# Minibinder substitutions against a DUF1844 domain-containing protein

The target is a DUF1844 domain-containing protein from Rhodopirellula bahusiensis.

Target sequence: MEQIEEMGSKITTAFASGKPNDAHGELHEIGHLIECLPELAKKADLSSEQQDTVSEATEALMNAFGELDNTLHGGEEVDVDIVFEKISTQLKTLQPML

Starting binder sequence: SKERLELIKSVRKSQEKIDKKIEELKKNGLDEEKIKEIQAESAKVLIRVLIALIEGTKSSKEIFEILDDFDQAVDEALAAVKN

Predicted complex (target, then binder):
Amino acid sequence: MEQIEEMGSKITTAFASGKPNDAHGELHEIGHLIECLPELAKKADLSSEQQDTVSEATEALMNAFGELDNTLHGGEEVDVDIVFEKISTQLKTLQPML
Amino acid sequence: SKERLELIKSVRKSQEKIDKKIEELKKNGLDEEKIKEIQAESAKVLIRVLIALIEGTKSSKEIFEILDDFDQAVDEALAAVKN
Repeated sequence: MEQIEEMGSKITTAFASGKPNDAHGELHEIGHLIECLPELAKKADLSSEQQDTVSEATEALMNAFGELDNTLHGGEEVDVDIVFEKISTQLKTLQPML
Repeated sequence: SKERLELIKSVRKSQEKIDKKIEELKKNGLDEEKIKEIQAESAKVLIRVLIALIEGTKSSKEIFEILDDFDQAVDEALAAVKN
């Protein structure tokens, strides 16, 4: 819980300090790993239903991180707490499958 | 931060290294059923590491220990097929 808030705080700190490139790099690398989730779920031999859940979670995670990335590129401002709550919800969905 | 970015990049590099070792197992004649078992375990390890990276629940040391433990297990499998 506190570490999730720490991650959100770090992105907020990047905006306040004028160092969005550090947060942008982190968001980009995380996005690449998230995009691998559906293939990893298949390789992990999860059930069809579990793979569908992983695919849905992947899409939601990519949308959430995309909202943060858009803010860094001058897009619409978002409520960071809401975005990280979406992220936390999706991660909790994935945990039981492992 | 720069430390977390390097951690994420290192996880990606570890994934690539493990994938290369699994390909080497295939070349050394490990059967398809065993290859699938190793690939499935590798995928589960990577999903757990990804969750930990996003949640921030594990330190860099803990994440690398997980990856190194699996990498060592794959190395032991490689040594076994070459003998």

All structures and binding outcomes here are computed, and none is measured.

## 1. p.Lys9Arg/p.Glu55Gln

Binder Lys9, in helix 1, rests against target Glu29, and binder Glu55, in helix 2, against target Leu91. With these substitutions, predicted binding appears unaffected. Arg9 forms a salt bridge with target Glu29, and Gln55 adds a hydrogen bond to target Gln95. Binder Ser1 loses its hydrogen bond to target Glu26, possibly offsetting these gains. The parent sequence stays.

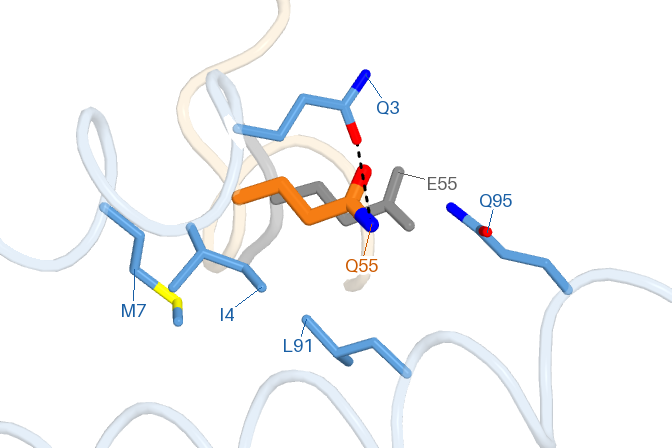
Close-up of p.Glu55Gln with target Met7, Leu91 and Gln95, showing the old side chain in gray, the new in orange and target residues in blue. These views use one predicted model apiece and draw its polar contacts as dashes; a bond that most other predictions lack is treated as absent in the text.

## 2. p.Glu55Ser/p.Gly56Val

Binder Glu55 lies on target Leu91, while Gly56, in the following loop, has no lasting contact. This pair yields a binder predicted to grip less firmly than the parent sequence, which is kept. No reliable placement emerges. Serine may be too short to cover target Leu91, or valine may strain a turn suited to glycine.

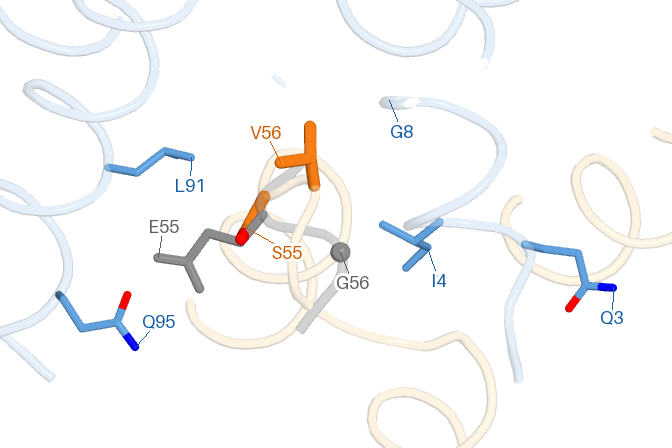
Close-up of p.Glu55Ser/p.Gly56Val with target Gln3, Leu91 and Gln95.

## 3. p.Arg4Met/p.Lys44Ser/p.Leu50Met

Binder Arg4 forms a salt bridge with target Glu26. In helix 2, Lys44 touches target Ala44, and Leu50 meets target Leu33 and Leu37. Following these substitutions, modelled binding is essentially unaltered, and the parent sequence stays. The binder shifts: Met4 touches target Ile4, Lys10 and Glu26, Ser44 meets target Leu98, and Met50 also reaches target Ile34 and Leu91. The added nonpolar packing may compensate for the lost salt bridge.

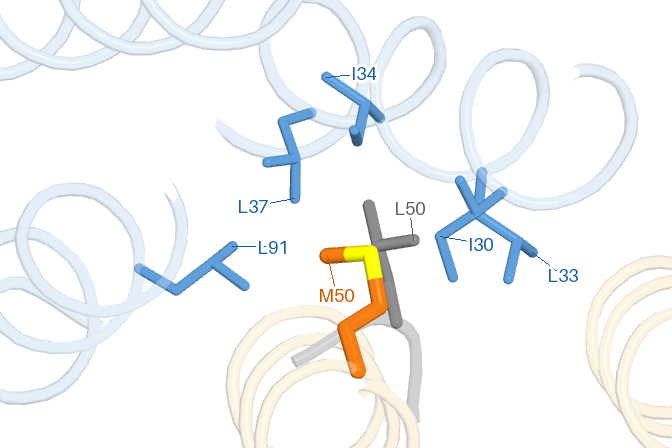
Close-up of p.Leu50Met with target Leu33, Ile34, Leu37 and Leu91.

## 4. p.Leu53Phe/p.Gly56Ser

Binder Leu53, late in helix 2, grazes target Ile30 and Leu33, and loop residue Gly56 has no regular partner. With this pair, affinity will probably decrease sharply, so the parent sequence stands. The binder's position becomes uncertain. The aromatic ring may fit poorly, or the loop may again miss glycine's flexibility.

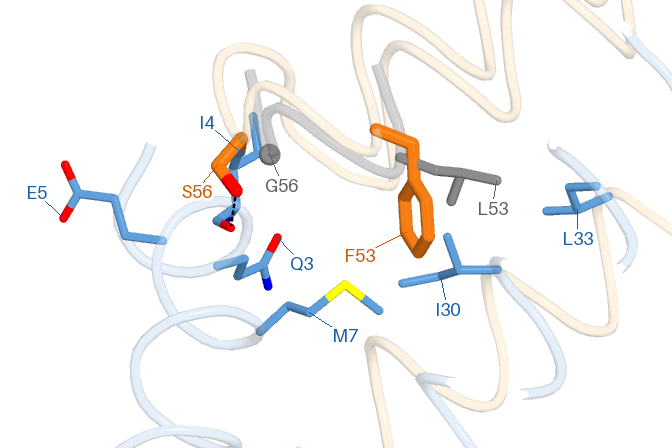
Close-up of p.Leu53Phe/p.Gly56Ser with target Met7, Ile30 and Leu33.

## 5. p.Ile8Glu/p.Arg48Asn/p.Thr57Pro

Binder Ile8 sits against target Glu26, Glu29 and Ile30, Arg48 lies on target Leu98, and loop residue Thr57 brushes target Gln3. After substitution, the modelled complex shows severely impaired binding, and the parent sequence is retained. No dependable arrangement is found. Placing a carboxylate among the target's glutamates is a plausible cause, though the other substitutions may contribute.

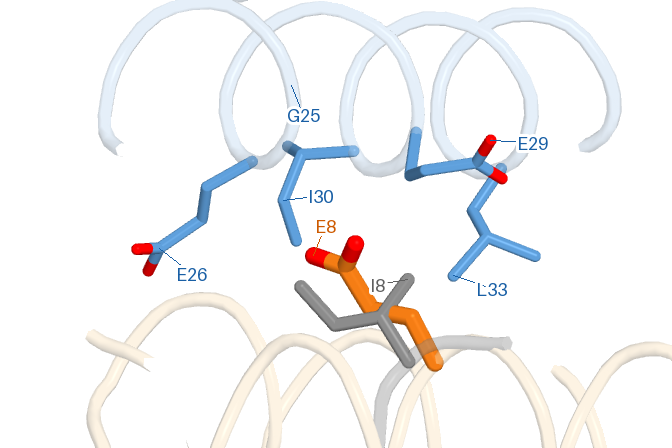
Close-up of p.Ile8Glu, overlaid on the earlier design's pose, with target Glu26, Glu29 and Ile30.

## 6. p.Gln39Arg/p.Ala40Phe

In helix 2, binder Gln39 skims target Lys43, and Ala40 touches target Ala44. In the presence of this pair, predicted binding appears unaffected, leaving the parent sequence in place. Phe40 reaches target Leu46, and binder Lys36 gains a salt bridge with target Asp45. However, Arg39 brings its positive charge near target Lys43, and binder Ala43 loses packing, so the effects may cancel.

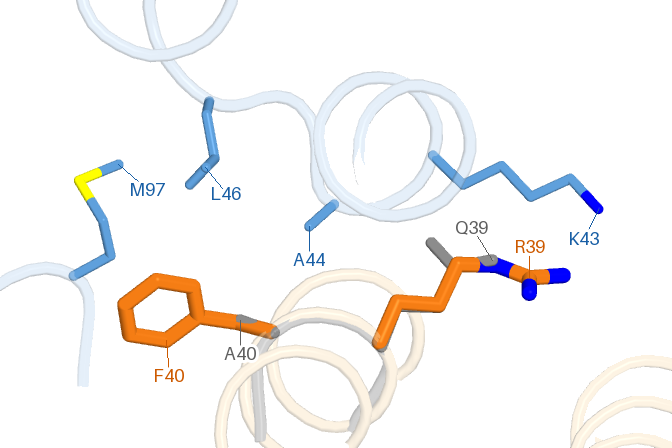
Close-up of p.Gln39Arg/p.Ala40Phe with target Lys43, Ala44 and Leu46, the old binder overlaid on the new pose.

## 7. p.Leu46Phe/p.Ile54Leu

Binder Leu46 contacts target Leu40, and Ile54 nestles among target Ile30, Ile34, Phe65 and Leu91. The variant is predicted to grip about as firmly as the parent sequence, which is kept. Phe46 adds target Leu33, while Leu54 gives up only target Ile34. Both substitutions preserve hydrophobic bulk, which likely explains the tolerance.

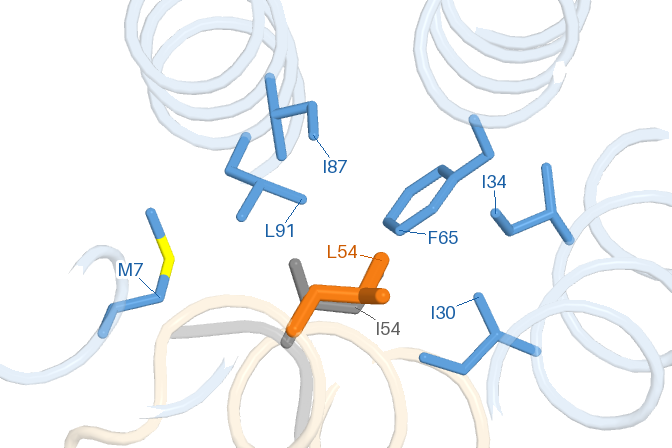
Close-up of p.Ile54Leu with target Ile30, Ile34, Phe65 and Leu91.

## 8. p.Leu53Arg/p.Ile54Pro

Binder Leu53 borders target Ile30 and Leu33, and Ile54 occupies the hydrophobic pocket around target Phe65. Following these substitutions, predicted binding is greatly reduced, and the parent sequence stays. The model cannot place the binder reliably. Proline probably distorts helix 2, and arginine would bring charge to a nonpolar surface.

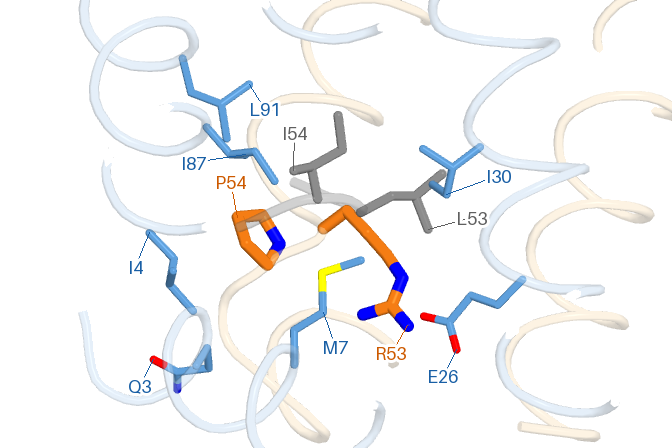
Close-up of p.Leu53Arg/p.Ile54Pro, overlaid on the earlier design's pose, with target Ile30, Ile87 and Leu91.

## 9. p.Ala40His/p.Ile54Leu

Binder Ala40 touches target Ala44, and Ile54 contacts target Ile30, Ile34, Phe65 and Leu91. With this pair, affinity will probably stay put, and the parent sequence remains. In a shifted pose, His40 also reaches target Leu46, and Leu54 trades target Ile34 for Phe15. Leucine again seems an adequate filler for the pocket.

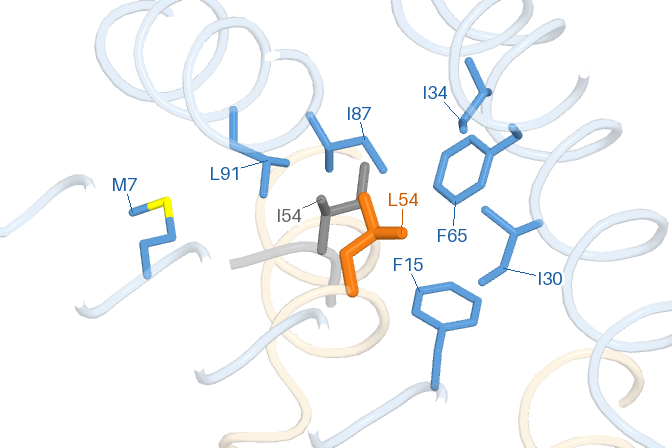
Close-up of p.Ile54Leu with target Phe15, Ile30, Phe65 and Leu91.

## 10. p.Gln39Phe/p.Ile47Glu

Binder Gln39 lightly contacts target Lys43, while Ile47 lies among target Leu37, Leu40 and Leu98. After substitution, the complex shows strongly impaired binding in the prediction, so the parent sequence is kept. No trustworthy pose results. Burying a charge among leucines is the likelier cause, although Phe39 is not tested alone.

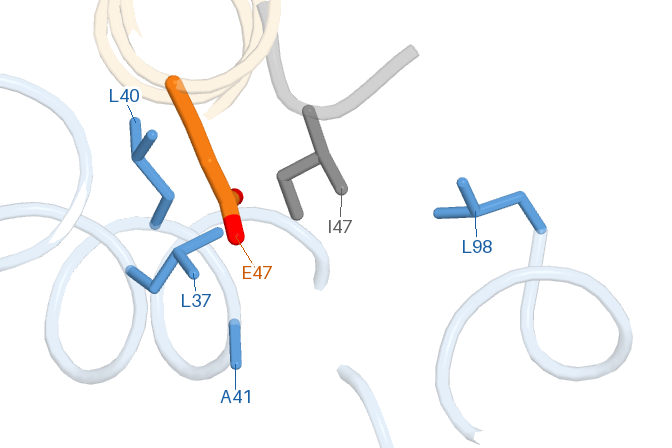
Close-up of p.Ile47Glu, overlaid on the earlier design's pose, with target Leu37, Leu40 and Leu98.

## 11. p.Leu5Ala/p.Gly56Ala

Binder Leu5, in helix 1, covers target Gly25 and Glu29, while Gly56 makes no persistent contact. With these substitutions, predicted binding appears diminished, and the parent sequence stands. The placement is uncertain. Every variant lacking Gly56 has fared worse, suggesting a role in loop shape, but the shorter side chain at position 5 may also matter.

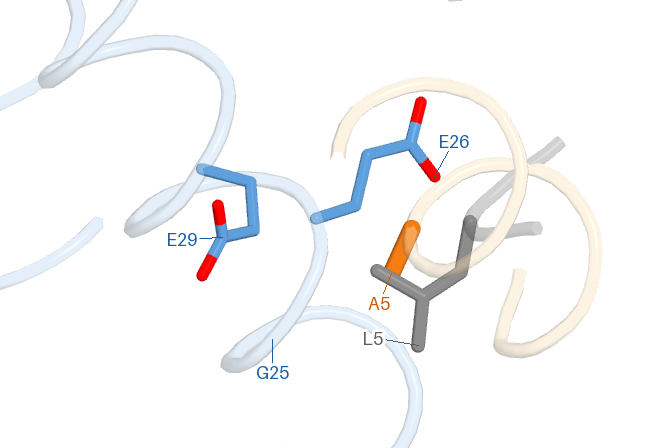
Close-up of p.Leu5Ala with target Gly25, Glu26 and Glu29.

## 12. p.Ser1Met/p.Leu5Glu

The backbone of binder Ser1 hydrogen-bonds to target Glu26, and Leu5 rests on target Gly25 and Glu29. This pair yields a binder predicted to grip more firmly, and it becomes the parent sequence. Met1 has no stable partner, and Glu5 touches target Gly25 while lying near the like-charged Glu29, so these contacts do not explain the gain. A shift in pose may: binder Ile8 and Val11 now reach target Leu33, and binder Arg4 meets target Lys10.

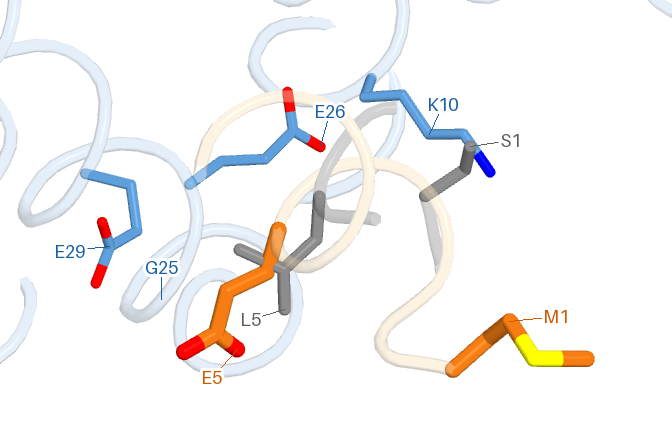
Close-up of p.Ser1Met/p.Leu5Glu with target Lys10, Gly25, Glu26 and Glu29.

## 13. p.Met1Ser/p.Arg4Glu/p.Ser42Gln

Binder Met1 has no steady partner, Arg4 touches target Lys10 and pairs with target Glu26, and Ser42 grazes target Leu40. Following these substitutions, modelled binding is greatly enhanced, and all are carried into the parent sequence. The restored Ser1 hydrogen-bonds through its backbone to target Asp22 and Glu26. Glu4 stays against target Lys10 and Glu26, its charge perhaps suiting the lysine. The longer Gln42 settles on target Leu40, as does binder Ala43. The individual contributions remain unresolved.

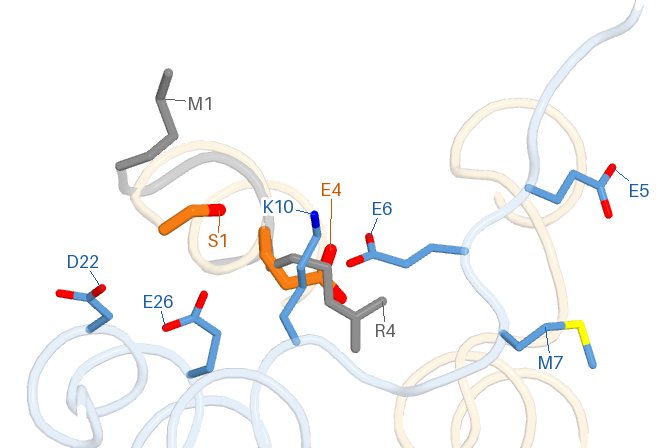
Close-up of p.Met1Ser/p.Arg4Glu with target Lys10, Asp22 and Glu26.

## 14. p.Lys44Met/p.Leu53Phe/p.Glu55Ala

Binder Lys44 brushes target Met97 and Leu98, Leu53 contacts target Ile30, and Glu55 lies on target Leu91. With this set, affinity will probably fall steeply, so the parent sequence is unchanged. The binder moves, taking Met44 to target Ala44 and Leu46, and Phe53 to target Leu33. Ala55 hardly reaches target Leu91, and binder Ser1, Glu4 and Glu5 lose contacts. As in trials 2 and 4, a short residue at 55 or a ring at 53 may unseat helix 2.

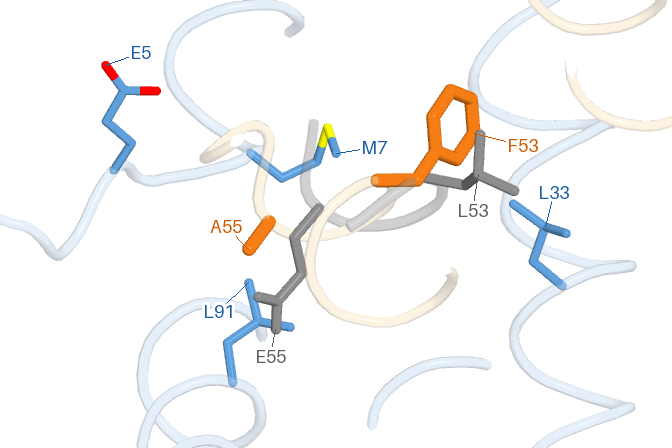
Close-up of p.Leu53Phe/p.Glu55Ala with target Met7, Leu33 and Leu91, the old binder overlaid on the new pose.

## 15. p.Lys2Asn/p.Arg48Lys

Binder Lys2 has no consistent contact, and Arg48 rests on target Leu98. After substitution, the modelled complex shows improved binding, and this variant becomes the parent sequence. Asn2 also lacks a partner, and Lys48 retains target Leu98. The benefit may be indirect: binder Ser1 gives up its hydrogen bonds, while Glu4 gains one to the backbone of target Lys10, and the Glu5 backbone gains one to target Glu26.

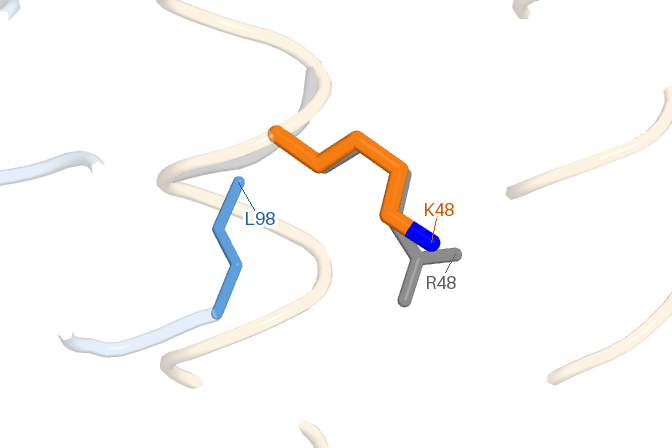
Close-up of p.Arg48Lys with target Leu98.

## 16. p.Glu5Asp/p.Lys44Glu/p.Ile54Ala

Binder Glu5 touches target Gly25 and hydrogen-bonds to target Glu26, Lys44 meets target Leu98, and Ile54 contacts target Ile30, Phe65 and Leu91. With these substitutions, predicted binding appears greatly diminished, and the parent sequence is retained. Glu44 keeps target Leu98, but Asp5 loses its packing and hydrogen bond while remaining near the like-charged target Glu26. Ala54 only skims the pocket. Both shortened side chains plausibly contribute.

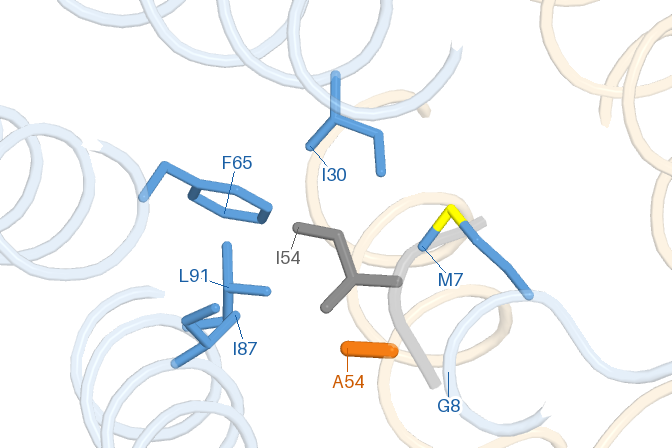
Close-up of p.Ile54Ala with target Ile30, Phe65, Ile87 and Leu91.

## Final design and the target's preferences

The best design comes from trial 15 and carries p.Lys2Asn/p.Arg4Glu/p.Leu5Glu/p.Ser42Gln/p.Arg48Lys. It is predicted to bind far better than the starting binder, with a confidently modelled interface.

Final binder sequence: SNEEEELIKSVRKSQEKIDKKIEELKKNGLDEEKIKEIQAEQAKVLIKVLIALIEGTKSSKEIFEILDDFDQAVDEALAAVKN

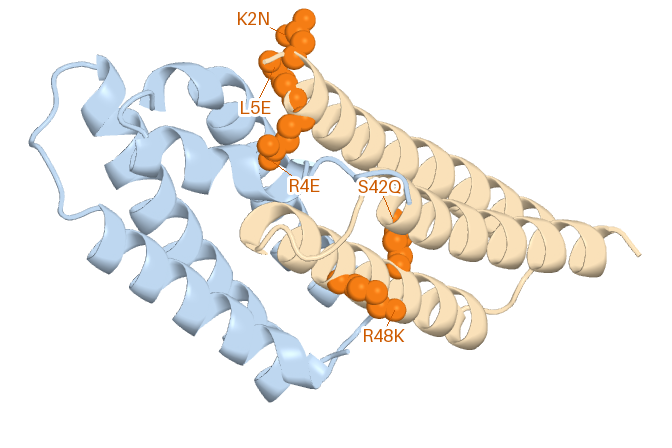
The final complex, with the target in pale blue, the binder in pale orange and side chains that differ from the start as orange spheres.

The predictions favor a hydrophobic core on binder helix 2, where Leu46, Ile47, Leu50, Ile51, Leu53 and Ile54 cover a target surface that includes Ile30, Leu33, Leu37, Phe65, Leu91 and Leu98. Phenylalanine at 46, methionine at 50 and leucine at 54 are tolerated. At the rim, the predictions favor longer polar side chains: glutamine at 42, lysine or arginine at 48, and glutamate or glutamine at 55.

On helix 1, they favor Ile8 and Val11 against target Leu33, Arg12 paired with target Glu29, and glutamates at 4 and 5 near target Lys10 and Gly25, despite the acidic surroundings.

They disfavor charge at binder positions 8, 47 and 53, phenylalanine at 53, proline or alanine at 54, short side chains at 5 and 55, and replacement of Gly56. Because every trial combines substitutions, each of these preferences is an inference.